# A nanobody against an S4 domain protein

The target is an RNA-binding S4 domain-containing protein from Bacteroidota: MRADVYLWAVRLFKTRATAAEALRSGQVSIGGTEIKASRDVKPGEVLVLRRTGYHQHFEITGLPRTRVGPSLVPGLLREVTPPEERERRELWEFAQRASAGYGGLGRPTKKDRRDLNDFME

The starting binder is a nanobody of 118 residues: EVQLQESGGGLVQAGGSLRLSCAASGSDFRLLEFGWYRQAPGKQREVVAVIFASGNTRYVDSVKGRFTISRDNAKNTVYLQMNSLKPEDTAVYYCNVQHVLNPDENEWGKGTLVTVSS

Here is the predicted structure of the unmutated complex.
Amino acid sequence: MRADVYLWAVRLFKTRATAAEALRSGQVSIGGTEIKASRDVKPGEVLVLRRTGYHQHFEITGLPRTRVGPSLVPGLLREVTPPEERERRELWEFAQRASAGYGGLGRPTKKDRRDLNDFME
Amino acid sequence: EVQLQESGGGLVQAGGSLRLSCAASGSDFRLLEFGWYRQAPGKQREVVAVIFASGNTRYVDSVKGRFTISRDNAKNTVYLQMNSLKPEDTAVYYCNVQHVLNPDENEWGKGTLVTVSS
């Protein structure tokens, strides 16, 4: 299964195009090597996603036929981020929430902004 | 899409306690991370406490030792136990959820009012 299709199918990216862009910009690696959108991924491989301030690790545990609903994702993907990276993420995430004034994710998503605007009318 | 419902707000005297609840539905609870936030009149919404998918918690300094965030995966519910309440804790309290794997799944509850009288 192509890496861009897999990343989209397990809901790590909203669209296949955004998954392909993340791959093209070098945000995703396997075994320390950045991978291309066309690279076939296999169960047992570990995807490393470059995030702001840490690296997130995912083991592929299954390959879907198509994009799945959120409830099926745990059967296809397992987070295996090392404890030190996990702690670094959690510290960074909390610091962003404490500093942002937008509800704690650094910036709200487009959806968060719309929902807040609707609430405040 | 995740849907959130807060409850447990109300009026309490200073030094008292309340427990807020946030029920989540519409997604796999194990992949959700939660925060409690509050907004006092005329102020910006601020983080109070966060519970990560790992179960680890973090608190803003003003509530450390007084508030406890917890989660019950069997009930799909997050709690905020608020002890030793002070008048400055008066605010609308909001539950927020973020999905670990999907940033588009980030929702807010409608809020529950907590009033702490002196």

Numbering runs sequentially along each chain and follows no antibody scheme. All structures and effects on binding described here are computed predictions, not laboratory measurements.

Much of the site is helical. Binder Val47, Val50 and Arg58 gather around target Phe94, while Phe52, Ser54 and Asn56 of the binder's CDR2 loop meet target Glu90. In CDR1, Glu33 pairs with target Arg89 and Leu31 rests against target Pro74. CDR3 places Leu101 in a hydrophobic patch around target Phe58.

Each variant is made from the template, meaning the best design so far, and is compared with it.

## CDR3 and the charged helix

The first variant combines Q98M, V100N and L101V. In the starting binder, Gln98 hydrogen-bonds to target Arg97, Val100 grazes target Glu79, and Leu101 lies against target Phe58, Val73 and Leu77. The predicted result is a gain in affinity, and this variant becomes the template.

The binder shifts. Met98 lies along target Arg97, Asn100 hydrogen-bonds to target Glu79, and Val101 contacts target Leu12 and Phe58. Backbone hydrogen bonds link positions 100 and 101 to target Gln56 and Arg51, respectively. These, with added CDR1 contact, may outweigh a lost salt bridge between binder Asp104 and target Lys14.

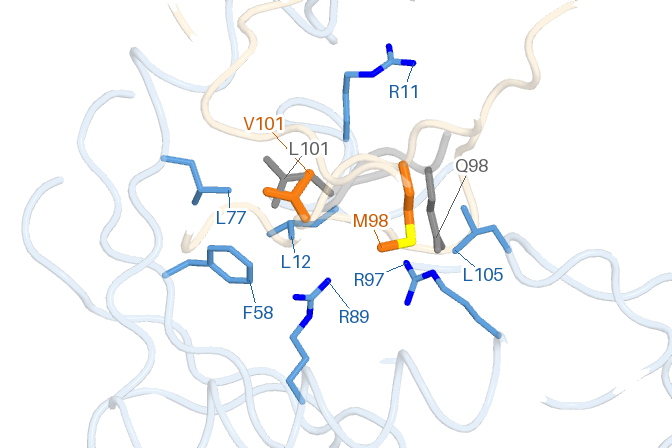
L101V and Q98M near target Leu12, Phe58 and Arg97, with old side chains gray, new ones orange and target residues blue. These views use one predicted model apiece and draw its polar contacts as dashes; some don't hold up in repeat predictions, and the text doesn't count them.

Next come N56H, N102Q and P103S. Asn56 hydrogen-bonds to target Glu90, Asn102 touches target Leu12, and Pro103 skims target Arg51, Tyr54 and Glu93. Compared with the template, these substitutions produce looser predicted binding.

His56 keeps the hydrogen bond, but Gln102 leaves Leu12. The binder moves, lifting CDR1 off target Val73 and Pro74 and bringing its Glu33 near target Glu90. Lost packing and charge repulsion could both contribute.

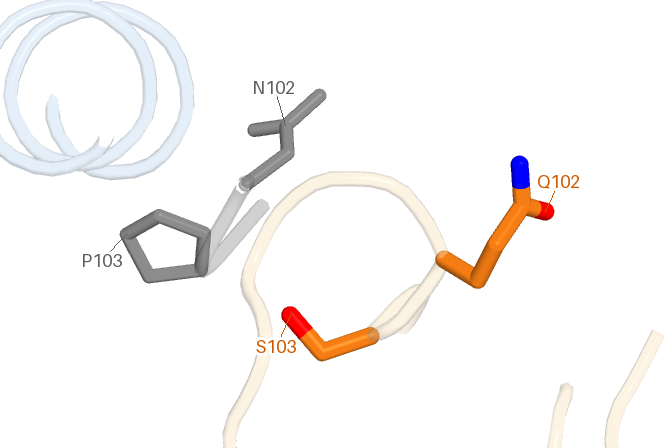
N102Q and P103S, with the old binder laid onto the new pose and no target residue close enough to draw.

E33D and M98Q alter the binder's salt bridge to target Arg89 and its contact with target Arg97. The expected effect is that binding gets weaker.

Asp33 preserves the bridge, but Gln98 hardly reaches Arg97, and CDR1 again parts from target Val73 and Pro74 as the binder shifts. The cost seems to lie in packing.

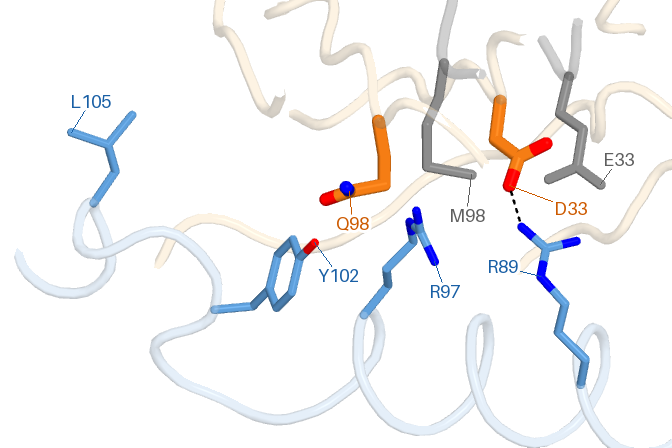
M98Q and E33D beside target Arg89 and Arg97.

E33D is now paired with H99S. Glu33 bridges to target Arg89, and His99 rests on target Pro70. The computed verdict is improved binding, and both substitutions are carried forward.

Asp33 keeps the bridge, Ser99 makes no lasting contact, and framework Tyr37 gains a hydrogen bond to target Arg97. Smaller side chains may let the framework settle against the helix. E33D has now accompanied both a loss and a gain, so its own contribution is uncertain.

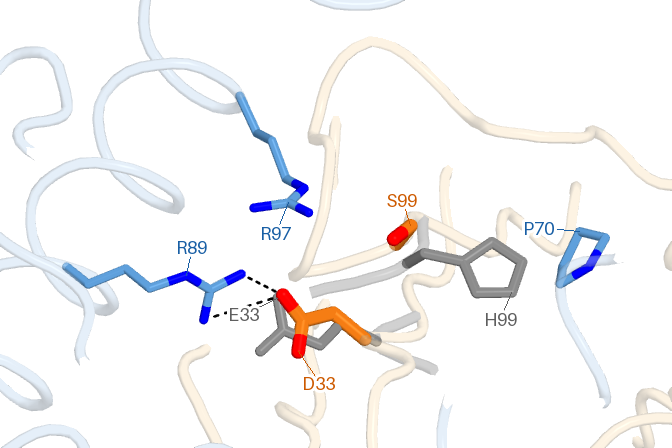
E33D and H99S with target Pro70, Arg89 and Arg97.

## CDR2 and the neighbouring loops

V50W enlarges a residue lying against target Phe94 and Arg97, while P103S replaces a proline that now shares a backbone hydrogen bond with target Arg107. So edited, the binder is predicted to bind far less strongly.

Trp50 meets the same partners, but the binder shifts, its Tyr37 and Met98 lose Arg97, and Ser103 finds no stable partner. The bulky indole may wedge the surfaces apart, and losing proline may slacken CDR3.

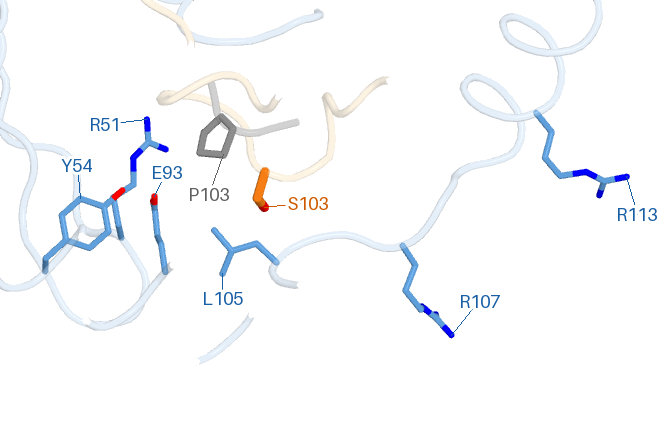
P103S with target Arg51, Tyr54, Arg107 and Arg113.

R30Y, F52A and N100W span all three loops. Arg30 touches target Pro74, Phe52 covers target Glu90, and Asn100 bonds to target Gln56 and Glu79. In the prediction, this form performs far worse than the template.

The binder cannot be placed reliably, so there are no new contacts to explain the loss.

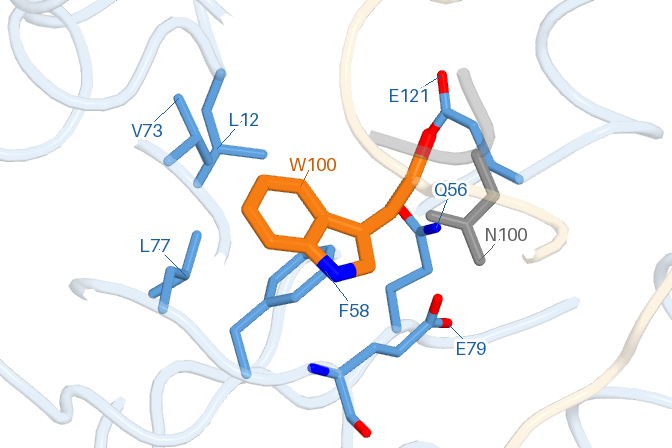
N100W with target Gln56, Phe58 and Glu79.

R30A and F52W revisit the binder residues facing target Pro74 and Glu90. The modelling points to a large loss in affinity.

Ala30 makes no steady contact, while Trp52 spreads from target Glu90 onto Phe94. The binder moves, separating its Asp28 from target Pro74, Tyr37 from target Arg97, and Asn100 from target Glu79. The larger ring may gain local contact at the expense of the overall fit, though the trimmed arginine could matter too.

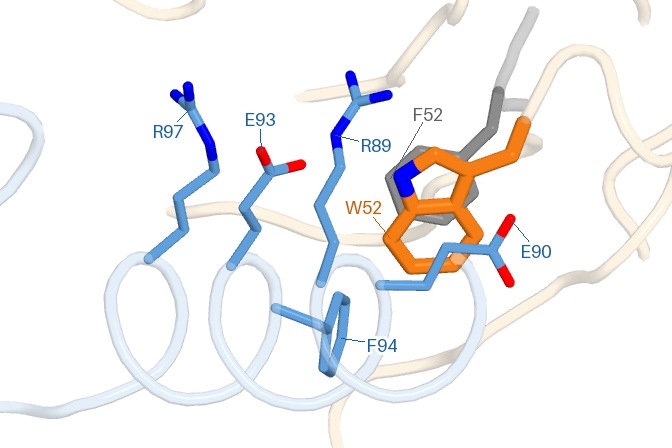
F52W beside target Glu90, Glu93 and Phe94.

## The Phe58 patch and its polar rim

N100D and D104A move a negative charge along CDR3. Asn100 bonds to target Gln56 and Glu79, whereas Asp104 only brushes target Arg107 and Arg113. Relative to the template, the pair gives much looser predicted binding.

No dependable arrangement of the complex emerges. One possible cause is that aspartate lacks asparagine's side-chain hydrogen-bond donor and would repel Glu79.

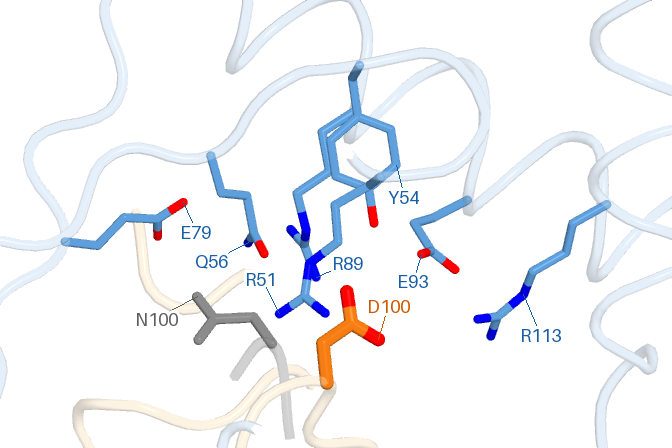
N100D laid onto the earlier design's pose, near target Gln56, Glu79 and Arg89.

N56Y replaces a hydrogen-bond partner of target Glu90, and V101M lengthens the residue nestled among target Leu12, Phe58 and Leu77. Binding is expected to become much weaker.

The binder's position is too uncertain to assign contacts. Both new side chains are larger, so crowding at either site is plausible.

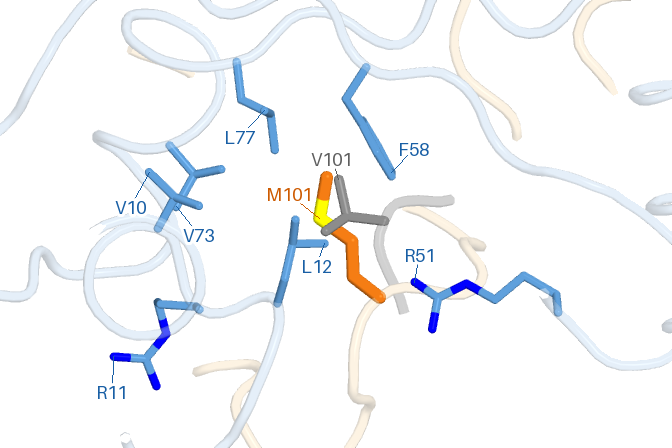
V101M among target Leu12, Phe58, Val73 and Leu77.

V101S changes the same valine, and E105I replaces a glutamate that forms salt bridges with target Arg11 and Arg67. The net prediction is far poorer binding.

Again the complex is poorly defined. A hydroxyl would suit the hydrophobic patch badly, and isoleucine cannot pair with arginine, so either substitution could be responsible.

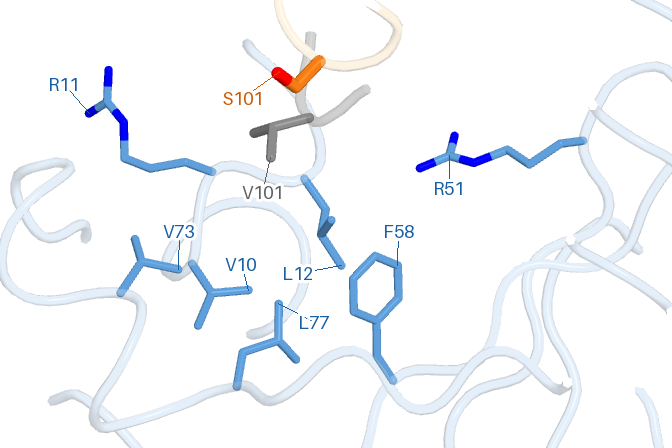
V101S with target Arg11, Leu12 and Phe58.

## Opposite target Arg97

M98R replaces the methionine lying along target Arg97, and N100V restores valine where asparagine bonds to target Gln56 and Glu79. With these substitutions the binder is predicted to bind more strongly, and it becomes the template.

Val100 retains the backbone bond to Gln56 and exchanges the Glu79 bond for contact with target Arg89. Binder Arg98 sits near the like charge of target Arg97, which is normally unfavorable, so the contacts do not fully explain the gain.

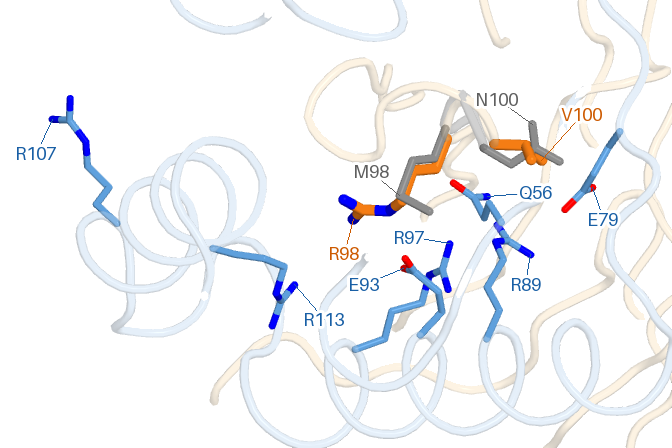
N100V and M98R with target Gln56, Arg89, Glu93 and Arg97.

R98T, D104L and E105I strip charges from CDR3. Arg98 neighbours target Arg97, Asp104 has no regular partner, and Glu105 pairs with target Arg11 and Arg67. Against the target, this form is computed to fare far worse than the template.

Thr98 hydrogen-bonds to Arg97, but Leu104 and Ile105 make only glancing contacts, and CDR1 withdraws from target Val73 and Pro74 as the binder shifts. Both variants containing E105I do badly, which suggests, without proving, that its salt bridges matter.

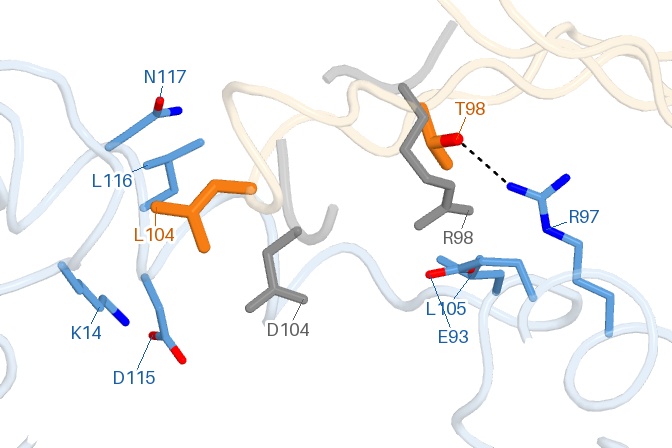
R98T and D104L with target Lys14, Glu93 and Arg97.

R30S and R98L remove the binder arginines beside target Pro74 and Arg97. The prediction reads as a large drop in affinity.

No trustworthy placement is available to show why. Removing the apparent repulsion at position 98 is, at least in this pairing, not enough to help.

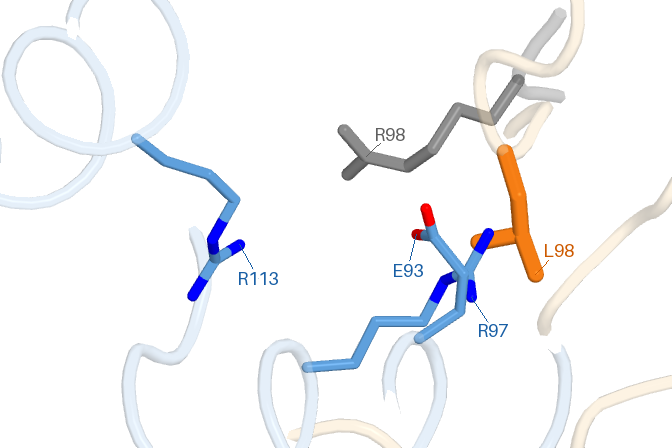
R98L laid onto the earlier design's pose, near target Glu93, Arg97 and Arg113.

D28F and R30I put hydrophobic groups at positions touching target Pro74, while R98Y replaces the arginine near target Arg97. Set against the template, the combination yields looser modelled binding.

Phe28 contacts target Ser71 and Pro74, Ile30 stays on Pro74, and Tyr98 lies against Arg97. These contacts look reasonable and do not account for the loss.

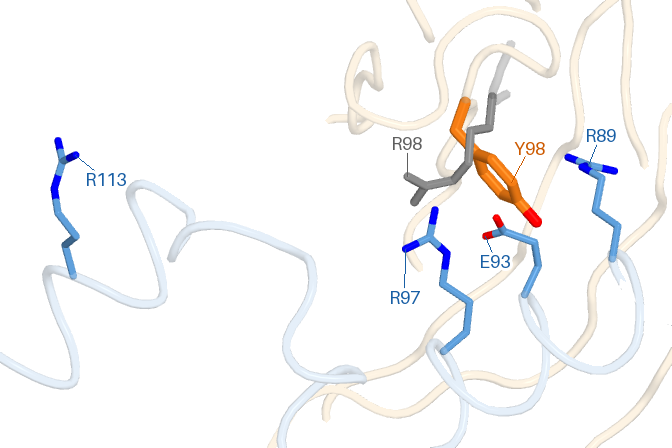
R98Y beside target Arg89, Glu93 and Arg97.

## Around target Glu90 and Phe58

V50W returns, this time with F52M. Val50 sits against target Phe94 and Arg97, and Phe52 against target Glu90. The expected effect is much weaker binding.

Trp50 keeps its neighbours, but Met52 leaves Glu90 and only grazes target Arg89. The binder shifts, and its Arg30 loses target Pro74. Both V50W variants show displacement and a large loss, consistent with limited room at position 50.

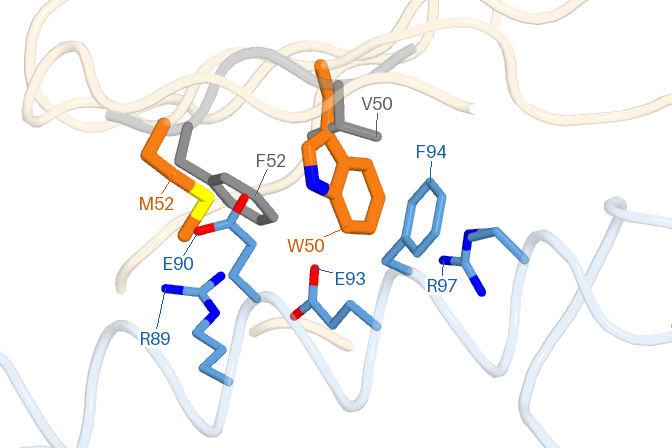
F52M and V50W with target Arg89, Glu90, Phe94 and Arg97.

L31W enlarges the leucine on target Val73 and Pro74, and S54K replaces a serine hydrogen-bonded to target Glu90. The computed verdict is much poorer binding.

Trp31 reaches target Phe58, Pro74 and Leu77 through Glu79, Lys54 lies against target Arg86, and the framework gains contacts near the target's C terminus. Yet the serine's bond is gone, binder Arg30 leaves Pro74, and lysine brings positive charge toward an arginine. These costs may outweigh the broader contact.

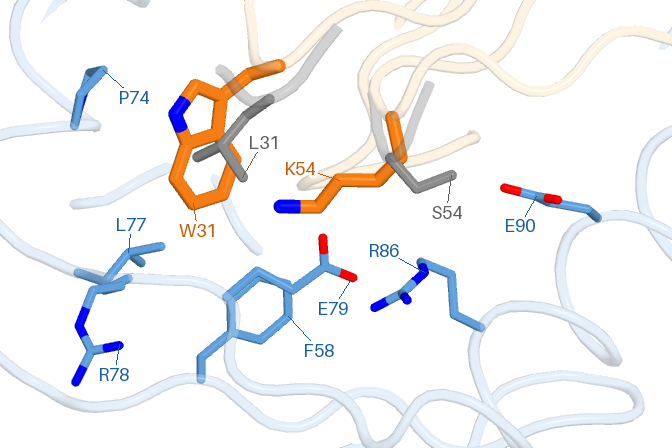
L31W and S54K with target Phe58, Pro74, Arg86 and Glu90.

V100L and V101G alter adjacent CDR3 valines. Val100 contacts target Arg89 and Gln56, and Val101 contacts target Leu12, Arg51, Phe58 and Val73. Edited this way, the binder is expected to hold the target far less strongly.

In the shifted complex, Leu100 meets target Glu79, Gly101 scarcely reaches Leu12 and Arg51, and the backbone hydrogen bonds are absent. Glycine probably leaves the patch unfilled and the loop more mobile, although leucine may share the blame.

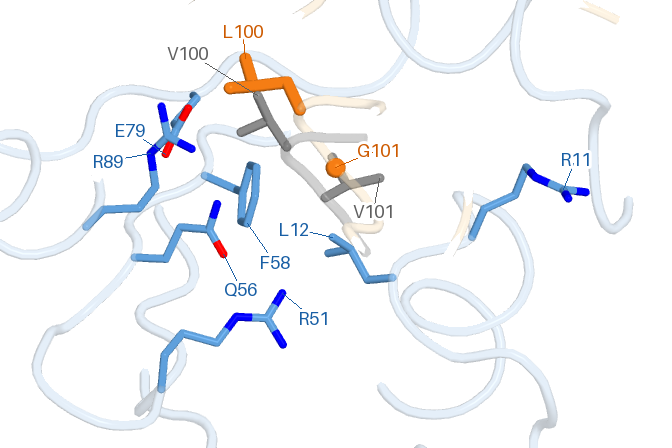
V101G and V100L with target Leu12, Arg51, Phe58 and Glu79.

S54G and N56D change hydrogen-bond partners of target Glu90, and R98K changes the cation beside target Arg97. This form is predicted to perform on a par with the template, which is retained.

Gly54 loses contact, and Asp56 sits near the like charges of target Glu87 and Glu90. Lys98, still close to Arg97, gains a salt bridge to target Glu93 and a hydrogen bond to target Tyr102. Gains in CDR3 may offset losses in CDR2.

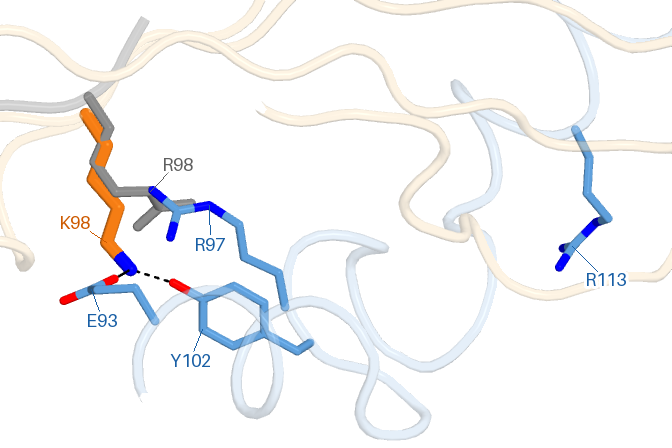
R98K with target Glu93, Arg97 and Tyr102.

## The interface as a whole

The best design carries E33D, Q98R, H99S and L101V relative to the start, and is predicted to bind far better: EVQLQESGGGLVQAGGSLRLSCAASGSDFRLLDFGWYRQAPGKQREVVAVIFASGNTRYVDSVKGRFTISRDNAKNTVYLQMNSLKPEDTAVYYCNVRSVVNPDENEWGKGTLVTVSS

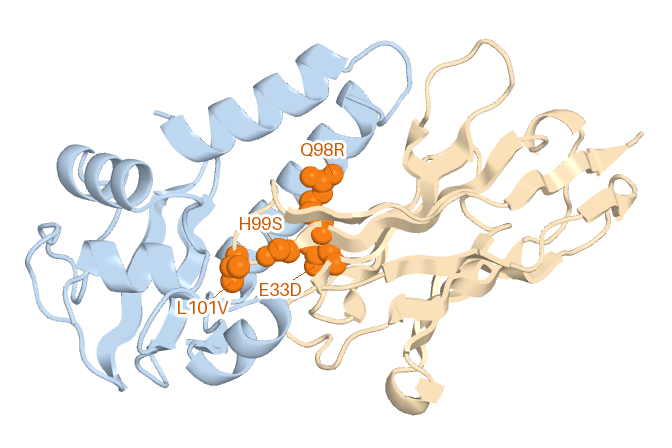
The final complex, with the target pale blue, the binder pale orange and the side chains that differ from the start as orange spheres.

Because the substitutions come in groups, preferences at single positions are inferences. In CDR3, the predictions favor a compact hydrophobic residue at 101 for the patch around target Phe58, backbone hydrogen bonds from 100 and 101 to target Gln56 and Arg51, and glutamate at 105 for target Arg11 and Arg67. Position 98 accommodates arginine, and apparently lysine, despite nearby target Arg97.

Along the helix, they favor an acid at binder position 33 for target Arg89, valine at 50 against target Phe94, and phenylalanine at 52 with small, neutral hydrogen-bonding residues at 54 and 56 around target Glu90. Binder Asp28, Arg30 and Leu31 cover target Pro74, while framework Tyr37 and Val47 support target Arg97.

The predictions disfavor combinations that put tryptophan at binder positions 31, 50, 52 or 100, replace Val101 with glycine, serine or methionine, or remove the charge at 105. They generally favor modest side chains that let all three loops stay seated together over bulky ones that enlarge a single contact.